Interviewer: How does a small helical protein grip a surface of aromatic rings and methionines, edged with polar groups? That is the problem posed by this site on the arginine repressor of Kingella kingae.

The target sequence is: MAWLREILNKQPNIEVTEQGIVNRSMYQYNQLIEWQDINAFELRHYGQYMIIVHTKQPEKYLVQLKAMPHFIAYLNKMTCGQTIFLVLAGYDERTATIFMDYLQEQLTQFQAA

The starting minibinder, 74 residues long, is: SARNGLLLALLGFYAESEEEFKAGVKKLRRMLHDVLREYADKFTKESAKKAMRMFNDAVDEMYEEFLEEQKAKQ

Modelled complex:
Amino acid sequence: MAWLREILNKQPNIEVTEQGIVNRSMYQYNQLIEWQDINAFELRHYGQYMIIVHTKQPEKYLVQLKAMPHFIAYLNKMTCGQTIFLVLAGYDERTATIFMDYLQEQLTQFQAA
Amino acid sequence: SARNGLLLALLGFYAESEEEFKAGVKKLRRMLHDVLREYADKFTKESAKKAMRMFNDAVDEMYEEFLEEQKAKQ
Repeated sequence: MAWLREILNKQPNIEVTEQGIVNRSMYQYNQLIEWQDINAFELRHYGQYMIIVHTKQPEKYLVQLKAMPHFIAYLNKMTCGQTIFLVLAGYDERTATIFMDYLQEQLTQFQAA
Repeated sequence: SARNGLLLALLGFYAESEEEFKAGVKKLRRMLHDVLREYADKFTKESAKKAMRMFNDAVDEMYEEFLEEQKAKQ
């Protein structure tokens, strides 16, 4: 759909692939989060809209990180309990909700296949 | 918050000399101590020590990158 392509173009730092989500939305992150490891998505607003990715294997995604992003993820884990964030820079609530729904549809399709 | 301040300072970190690098790291370390104080109820003594170790590892990685950049200028 042209509308979904426009939303994805507003966030080139987040790529949806057949294998999962490539997260480049946090500096020095370049991390493939595989669909089979995803439990759920959660939309939050911490000064910007962000999608928390709840994973079955949080340690798997921590040990892949270079030292600086690993340190950042640890701080986030200790201060707010979450380590994987898709940062939706410049999104309003409606656009963020639509993107969240799109990600959920992709996850549901993966699980049904 | 102190966490957001530290994260922004890390993302914007830049140094053209060893003196600037050392001064920048000193500032980042103070900001990490501010985070540990502000979120003291989220850290044990051991997890705060782990955060400091991981910060030191990140600084070592940053320093290696700094040295490679200085070498490329020559």

Designer: Every structure and outcome here is computed, and none is measured. The binder's three helices initially surround a target helix bearing Phe71, Tyr74, Met78 and Thr79. Each round is compared with the incumbent, the best design so far.

Interviewer: Is predicted binding better after p.Lys50Arg, p.Ala51Asp and p.Phe55Met?

Designer: No, it's far worse, and no reliable pose emerges. In the incumbent's third helix, Lys50 and Ala51 rest against the target's Tyr74, and Phe55 against its Phe71. Burying a carboxylate while removing a ring could be costly, but the three effects can't be separated.

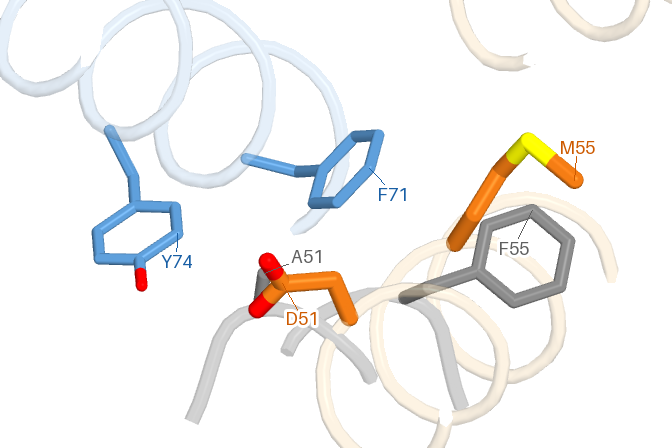
Changes p.Ala51Asp and p.Phe55Met by the target's Phe71 and Tyr74, with old side chains gray, new ones orange and target residues blue. Only one of the repeated predictions is pictured each time, with dashes for its possible hydrogen bonds; the text goes by what most predictions agree on, which may be fewer bonds.

Interviewer: Would p.Phe43Tyr, p.Phe55Trp and p.Glu65Arg be expected to mature affinity?

Designer: No, they erode predicted affinity severely, leaving the placement uncertain. The binder's loop residue Phe43 normally covers the target's Met78 and Thr79, while Glu65, in helix three, grazes its Lys66. Larger rings may not fit, and arginine may repel that lysine.

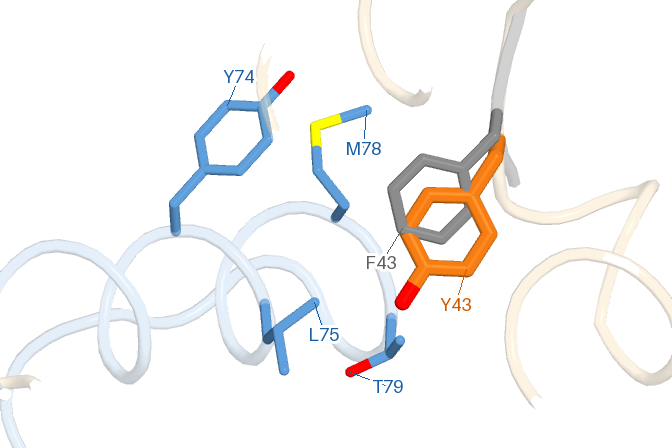
Change p.Phe43Tyr, overlaid on the incumbent's pose, near the target's Tyr74, Leu75, Met78 and Thr79.

Interviewer: Do p.Phe43Val, p.Ser47Asp and p.Ala58Met bring stronger predicted binding?

Designer: No, it weakens. Val43 keeps the target's Met78 but loses Thr79. In helix three, Asp47 hydrogen-bonds to the target's Tyr74, as serine did through a backbone bond. Met58 adds the target's Phe71 to alanine's partners, Ala67 and Met68, but the binder's Leu10 loses Met68. Extra reach in one place may cost packing elsewhere.

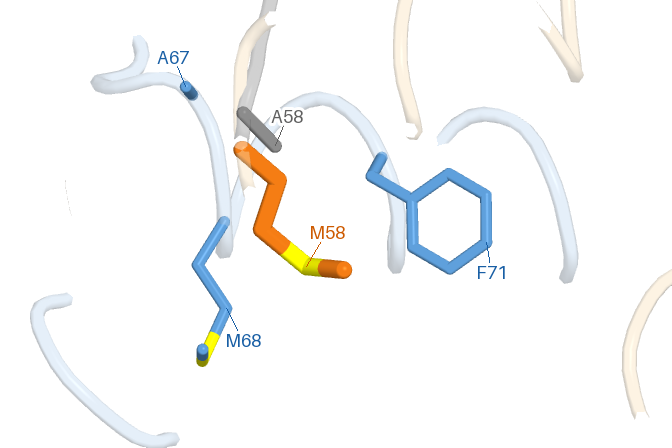
Change p.Ala58Met beside the target's Ala67, Met68 and Phe71.

Interviewer: Evaluate the effect of p.Val35Trp, p.Phe43Met and p.Glu61Phe.

Designer: Predicted affinity falls sharply, with no trustworthy complex. Tryptophan adds bulk in helix two, where valine just brushes the target's Leu75, and the loop loses its ring. In helix three, phenylalanine cannot reproduce Glu61's hydrogen bond to the backbone of the target's Ala67. Any of these might be responsible.

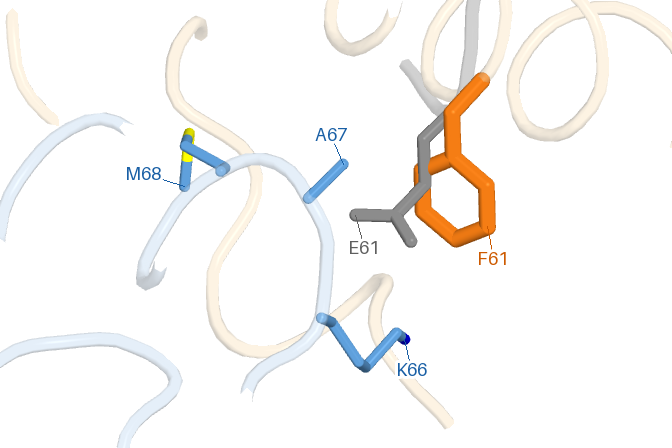
Change p.Glu61Phe, overlaid on the incumbent's pose, near the target's Lys66, Ala67 and Met68.

Interviewer: Is modelled binding better after p.Ser47Asn, p.Ala51Arg and p.Phe55Arg?

Designer: It's much worse, and the binder finds no dependable position. The original residues meet the target's Tyr74 and Phe71. Two long, charged side chains probably suit that closely packed aromatic patch poorly.

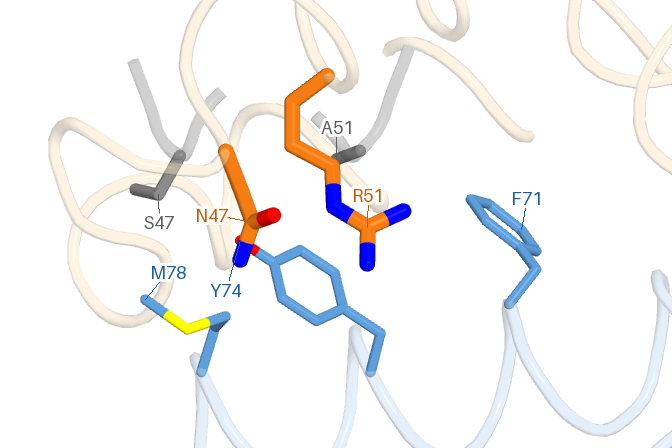
Changes p.Ser47Asn and p.Ala51Arg, overlaid on the incumbent's pose, near the target's Phe71, Tyr74 and Met78.

Interviewer: Would p.Phe43Leu alone count as affinity-maturing?

Designer: No, it erodes predicted affinity. Like valine, leucine holds the target's Met78 and gives up Thr79. This isolated change suggests that being hydrophobic isn't enough here: the broad ring seems needed to span both residues.

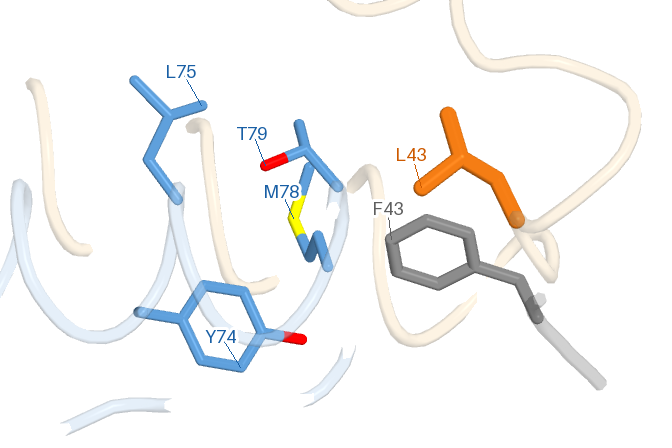
Change p.Phe43Leu among the target's Tyr74, Leu75, Met78 and Thr79.

Interviewer: Do p.Tyr39Leu, p.Ser47Thr and p.Met54Ser give stronger predicted binding than the incumbent?

Designer: No, it weakens greatly, and the binder shifts. Leu39, in helix two, still meets the target's Thr79, but Thr47 loses the bond to its Tyr74. In helix three, Met54 bridged the target's His70, Phe71 and Tyr74, whereas serine reaches only Phe71. That lost coverage plausibly contributes.

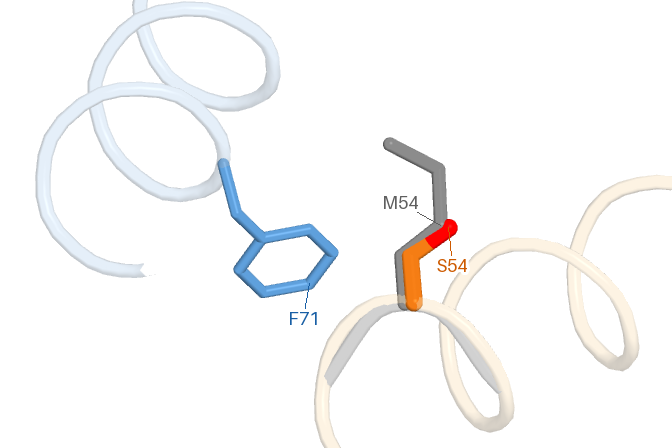
Change p.Met54Ser by the target's Phe71, with the old binder overlaid on the new pose.

Interviewer: Evaluate p.Asn4Phe, p.Leu8Phe and p.Ala48Arg.

Designer: Predicted affinity increases, and this becomes the incumbent. Positions 4 and 8 lie in helix one and 48 in helix three, and none touches the target consistently before or after. The binder's Leu32 gains packing against the target's Leu75, but the contacts don't explain how these changes help.

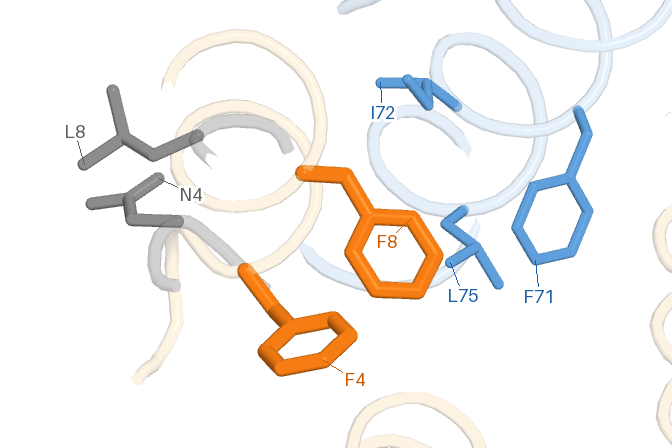
Changes p.Leu8Phe and p.Asn4Phe, with the old binder overlaid on the new pose and the target's Phe71, Ile72 and Leu75 drawn.

Interviewer: Is predicted binding better after p.Val59Ala?

Designer: Not better; it's about unchanged, so valine stays. Either side chain in helix three only skims the target's Met68, so trimming it presumably removes little.

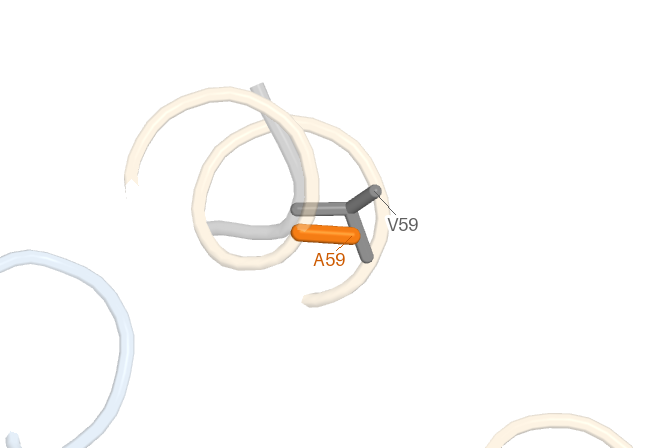
Change p.Val59Ala, with no target residue near enough to draw.

Interviewer: Would p.Ala51Leu be expected to mature affinity?

Designer: No, predicted affinity drops. Leucine extends beyond the target's Tyr74 to Phe71 and Leu75. However, the binder's Leu32 loses Leu75, its Ser47 loses the bond to Tyr74, and its Glu65 loses a salt bridge with the target's Lys66. I infer that alanine's smallness lets its neighbours settle, which also fits the aspartate and arginine variants.

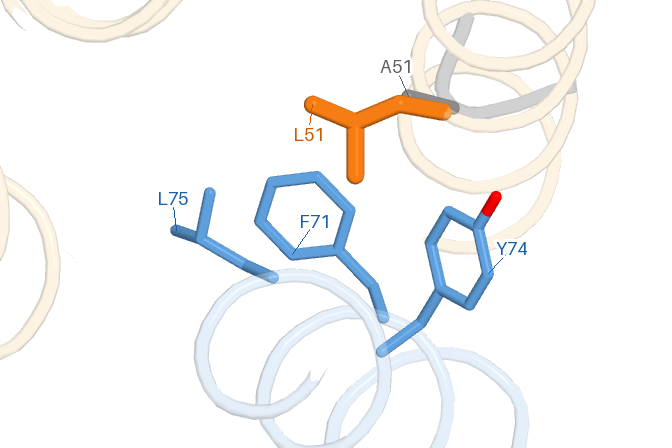
Change p.Ala51Leu against the target's Phe71, Tyr74 and Leu75.

Interviewer: Does p.Met54Ile bring stronger modelled binding?

Designer: No, it weakens. Isoleucine retains the target's His70, Phe71 and Tyr74, and the binder's Leu10 gains Phe71, but the Glu65 salt bridge disappears. A flexible, unbranched methionine may fit among three rings better than a branched side chain does.

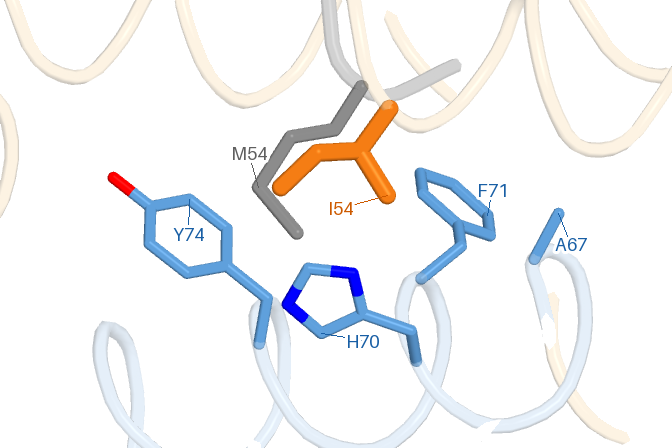
Change p.Met54Ile among the target's Ala67, His70, Phe71 and Tyr74.

Interviewer: Evaluate p.Arg3Asn.

Designer: Predicted affinity increases, and the change is kept. In the incumbent, this first-helix arginine leans on the target's Cys80. Asparagine instead hydrogen-bonds to its Asn76 and Thr79, where a short amide that both donates and accepts seems well suited. The binder's Phe4 also gains the target's Phe85, and Leu11 its Tyr27, although Ser47 loses its bond to Tyr74.

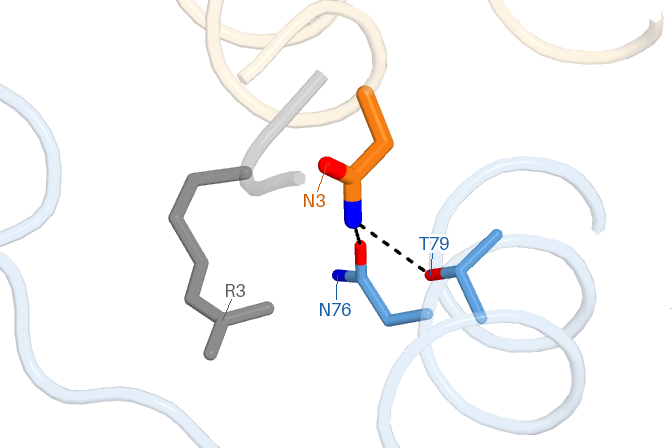
Change p.Arg3Asn by the target's Asn76 and Thr79, with the old binder overlaid on the new pose.

Interviewer: Is predicted binding better after p.Leu6Gln, p.Phe55Gln and p.Glu65Leu?

Designer: No, it's worse, and the pose moves. In helix one, Leu6 lay against the target's Ile72, while glutamine merely grazes the region around its Tyr46. Gln55 keeps the target's Phe71 but loses Met68. Leu65 forfeits a hydrogen bond to the target's Gln28 and the salt bridge to Lys66, and the binder's Asn3 loses both its hydrogen bonds. Polar and nonpolar groups appear mismatched with their surroundings.

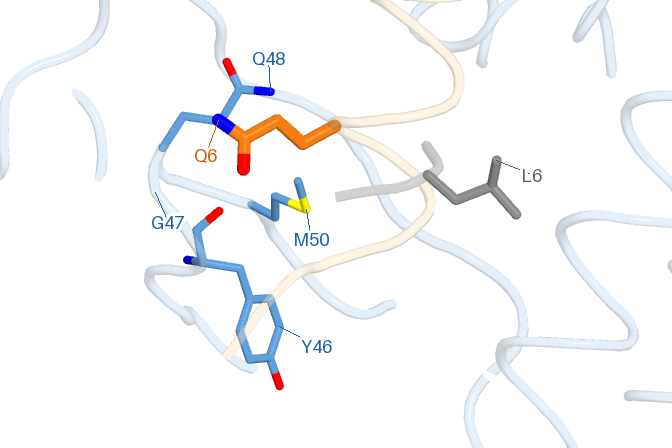
Change p.Leu6Gln near the target's Tyr46, Gly47, Gln48 and Met50, with the old binder overlaid on the new pose.

Interviewer: Would p.Leu11Asp, p.Arg53Lys and p.Ala58Gly be considered affinity-maturing?

Designer: Yes, they mature predicted affinity, and all three carry forward. Leu11, in helix one, pressed on the target's Met26 and Tyr27; aspartate only skirts them. Position 53, in helix three, has no lasting contact either way, and Gly58 recedes from the target's Ala67 and Met68. The binder's Val35 gains the target's Leu75, while other packing is lost. Less bulk might let the helices reseat, but the contacts give no clear explanation.

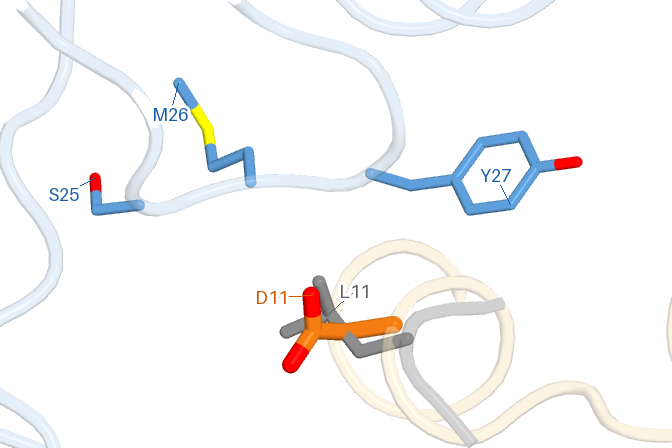
Change p.Leu11Asp near the target's Ser25, Met26 and Tyr27.

Interviewer: Do p.Asn3Arg, p.Phe4Gly and p.Glu65Asp yield stronger predicted binding?

Designer: No, it weakens. Arg3 bonds to the target's Thr79 but not Asn76, echoing the earlier preference for asparagine. Phe4 by now nestles against the target's Tyr46, Met50 and Phe85, which glycine cannot cover, and the binder's Phe8 loses the target's Gln48 and Met50. Asp65 preserves both of glutamate's polar contacts, so helix one is the likelier cause.

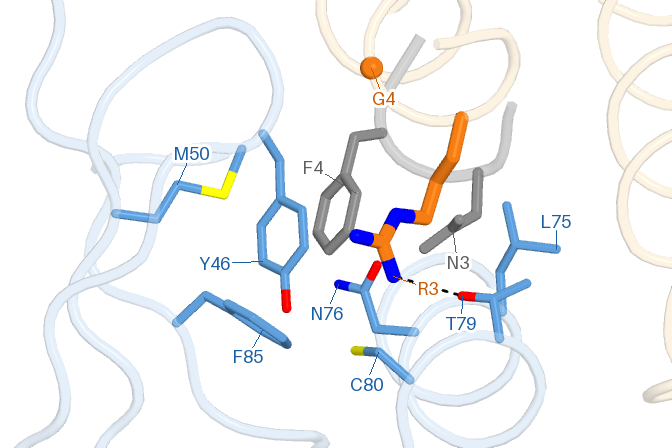
Changes p.Asn3Arg and p.Phe4Gly with the target's Tyr46, Met50, Leu75, Asn76, Thr79, Cys80 and Phe85.

Interviewer: Evaluate p.Asp11Ala, p.Gly58His and p.Met62Arg.

Designer: Predicted affinity decreases steeply, and no convincing pose remains. Asp11 and Gly58 make only glancing contacts in the incumbent, whereas Met62, in helix three, lies against the target's Tyr27 and Met68. Histidine may crowd the interface, and arginine brings charge to a greasy patch, though neither is tested alone.

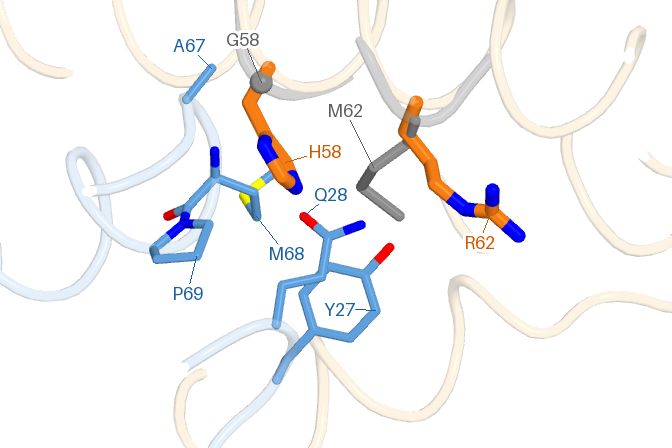
Changes p.Gly58His and p.Met62Arg, overlaid on the incumbent's pose, near the target's Tyr27, Gln28, Ala67, Met68 and Pro69.

Interviewer: Is modelled binding better after p.Leu6Phe, p.Leu10Val and p.Phe43His?

Designer: No, it's far worse. In helix one, Phe6 loses leucine's contact with the target's Phe71, and Val10 keeps its Ile72 but not Tyr27 or Met68. His43 holds the target's Met78 without Thr79, and the binder's Asn3 loses its hydrogen bonds. The damage may well be cumulative.

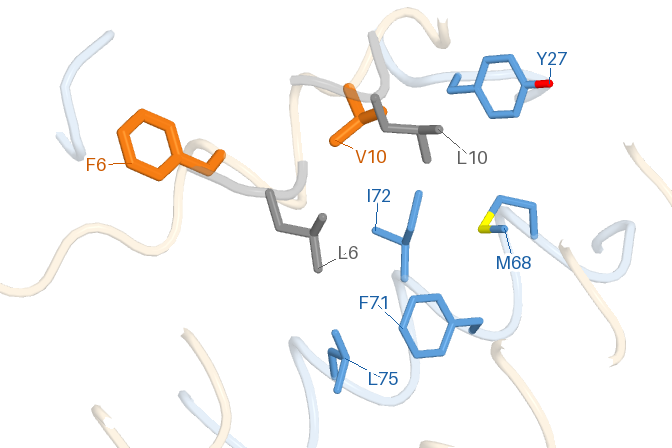
Changes p.Leu10Val and p.Leu6Phe near the target's Tyr27, Met68, Phe71, Ile72 and Leu75.

Interviewer: Which design comes out best overall?

Designer: The one combining p.Arg3Asn, p.Asn4Phe, p.Leu8Phe, p.Leu11Asp, p.Ala48Arg, p.Arg53Lys and p.Ala58Gly. It is predicted to bind far better than the start, with a confidently modelled interface.

Its sequence is: SANFGLLFALDGFYAESEEEFKAGVKKLRRMLHDVLREYADKFTKESRKKAMKMFNDGVDEMYEEFLEEQKAKQ

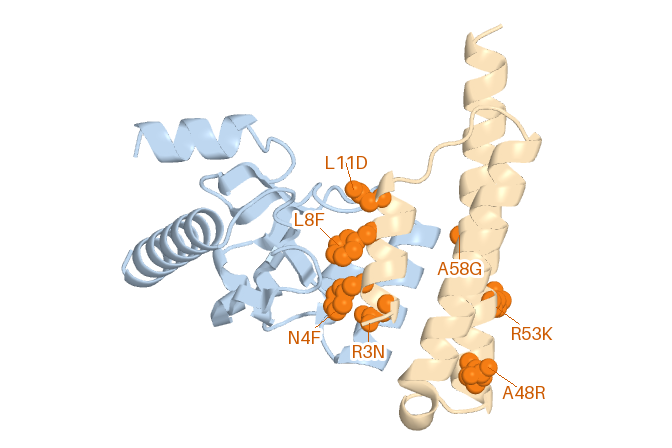
The whole final complex, with the target pale blue, the binder pale orange and side chains differing from the start as orange spheres.

Interviewer: So what does this target want from a binder?

Designer: The predictions favor close-fitting hydrophobic cover for its exposed helix. Single changes give the clearest evidence: binder Phe43 spanning the target's Met78 and Thr79, flexible Met54 among its rings, small Ala51 beside its Tyr74, and Asn3 bonding to its Asn76 and Thr79.

Grouped changes suggest, less firmly, keeping binder Leu6, Leu10, Phe55 and Met62 around the target's Tyr27, Met68, Phe71 and Ile72, and rings at binder positions 4 and 8 against its Tyr46 and Met50. At the edge, they favor binder Glu61 by the backbone of the target's Ala67, and an acid at binder position 65 facing its Gln28 and Lys66.

They disfavor charge against the aromatic patch, bulk at binder positions 51 and 58, and smaller side chains at 43. Extra contacts from one residue appear to be of little use when they displace its neighbours.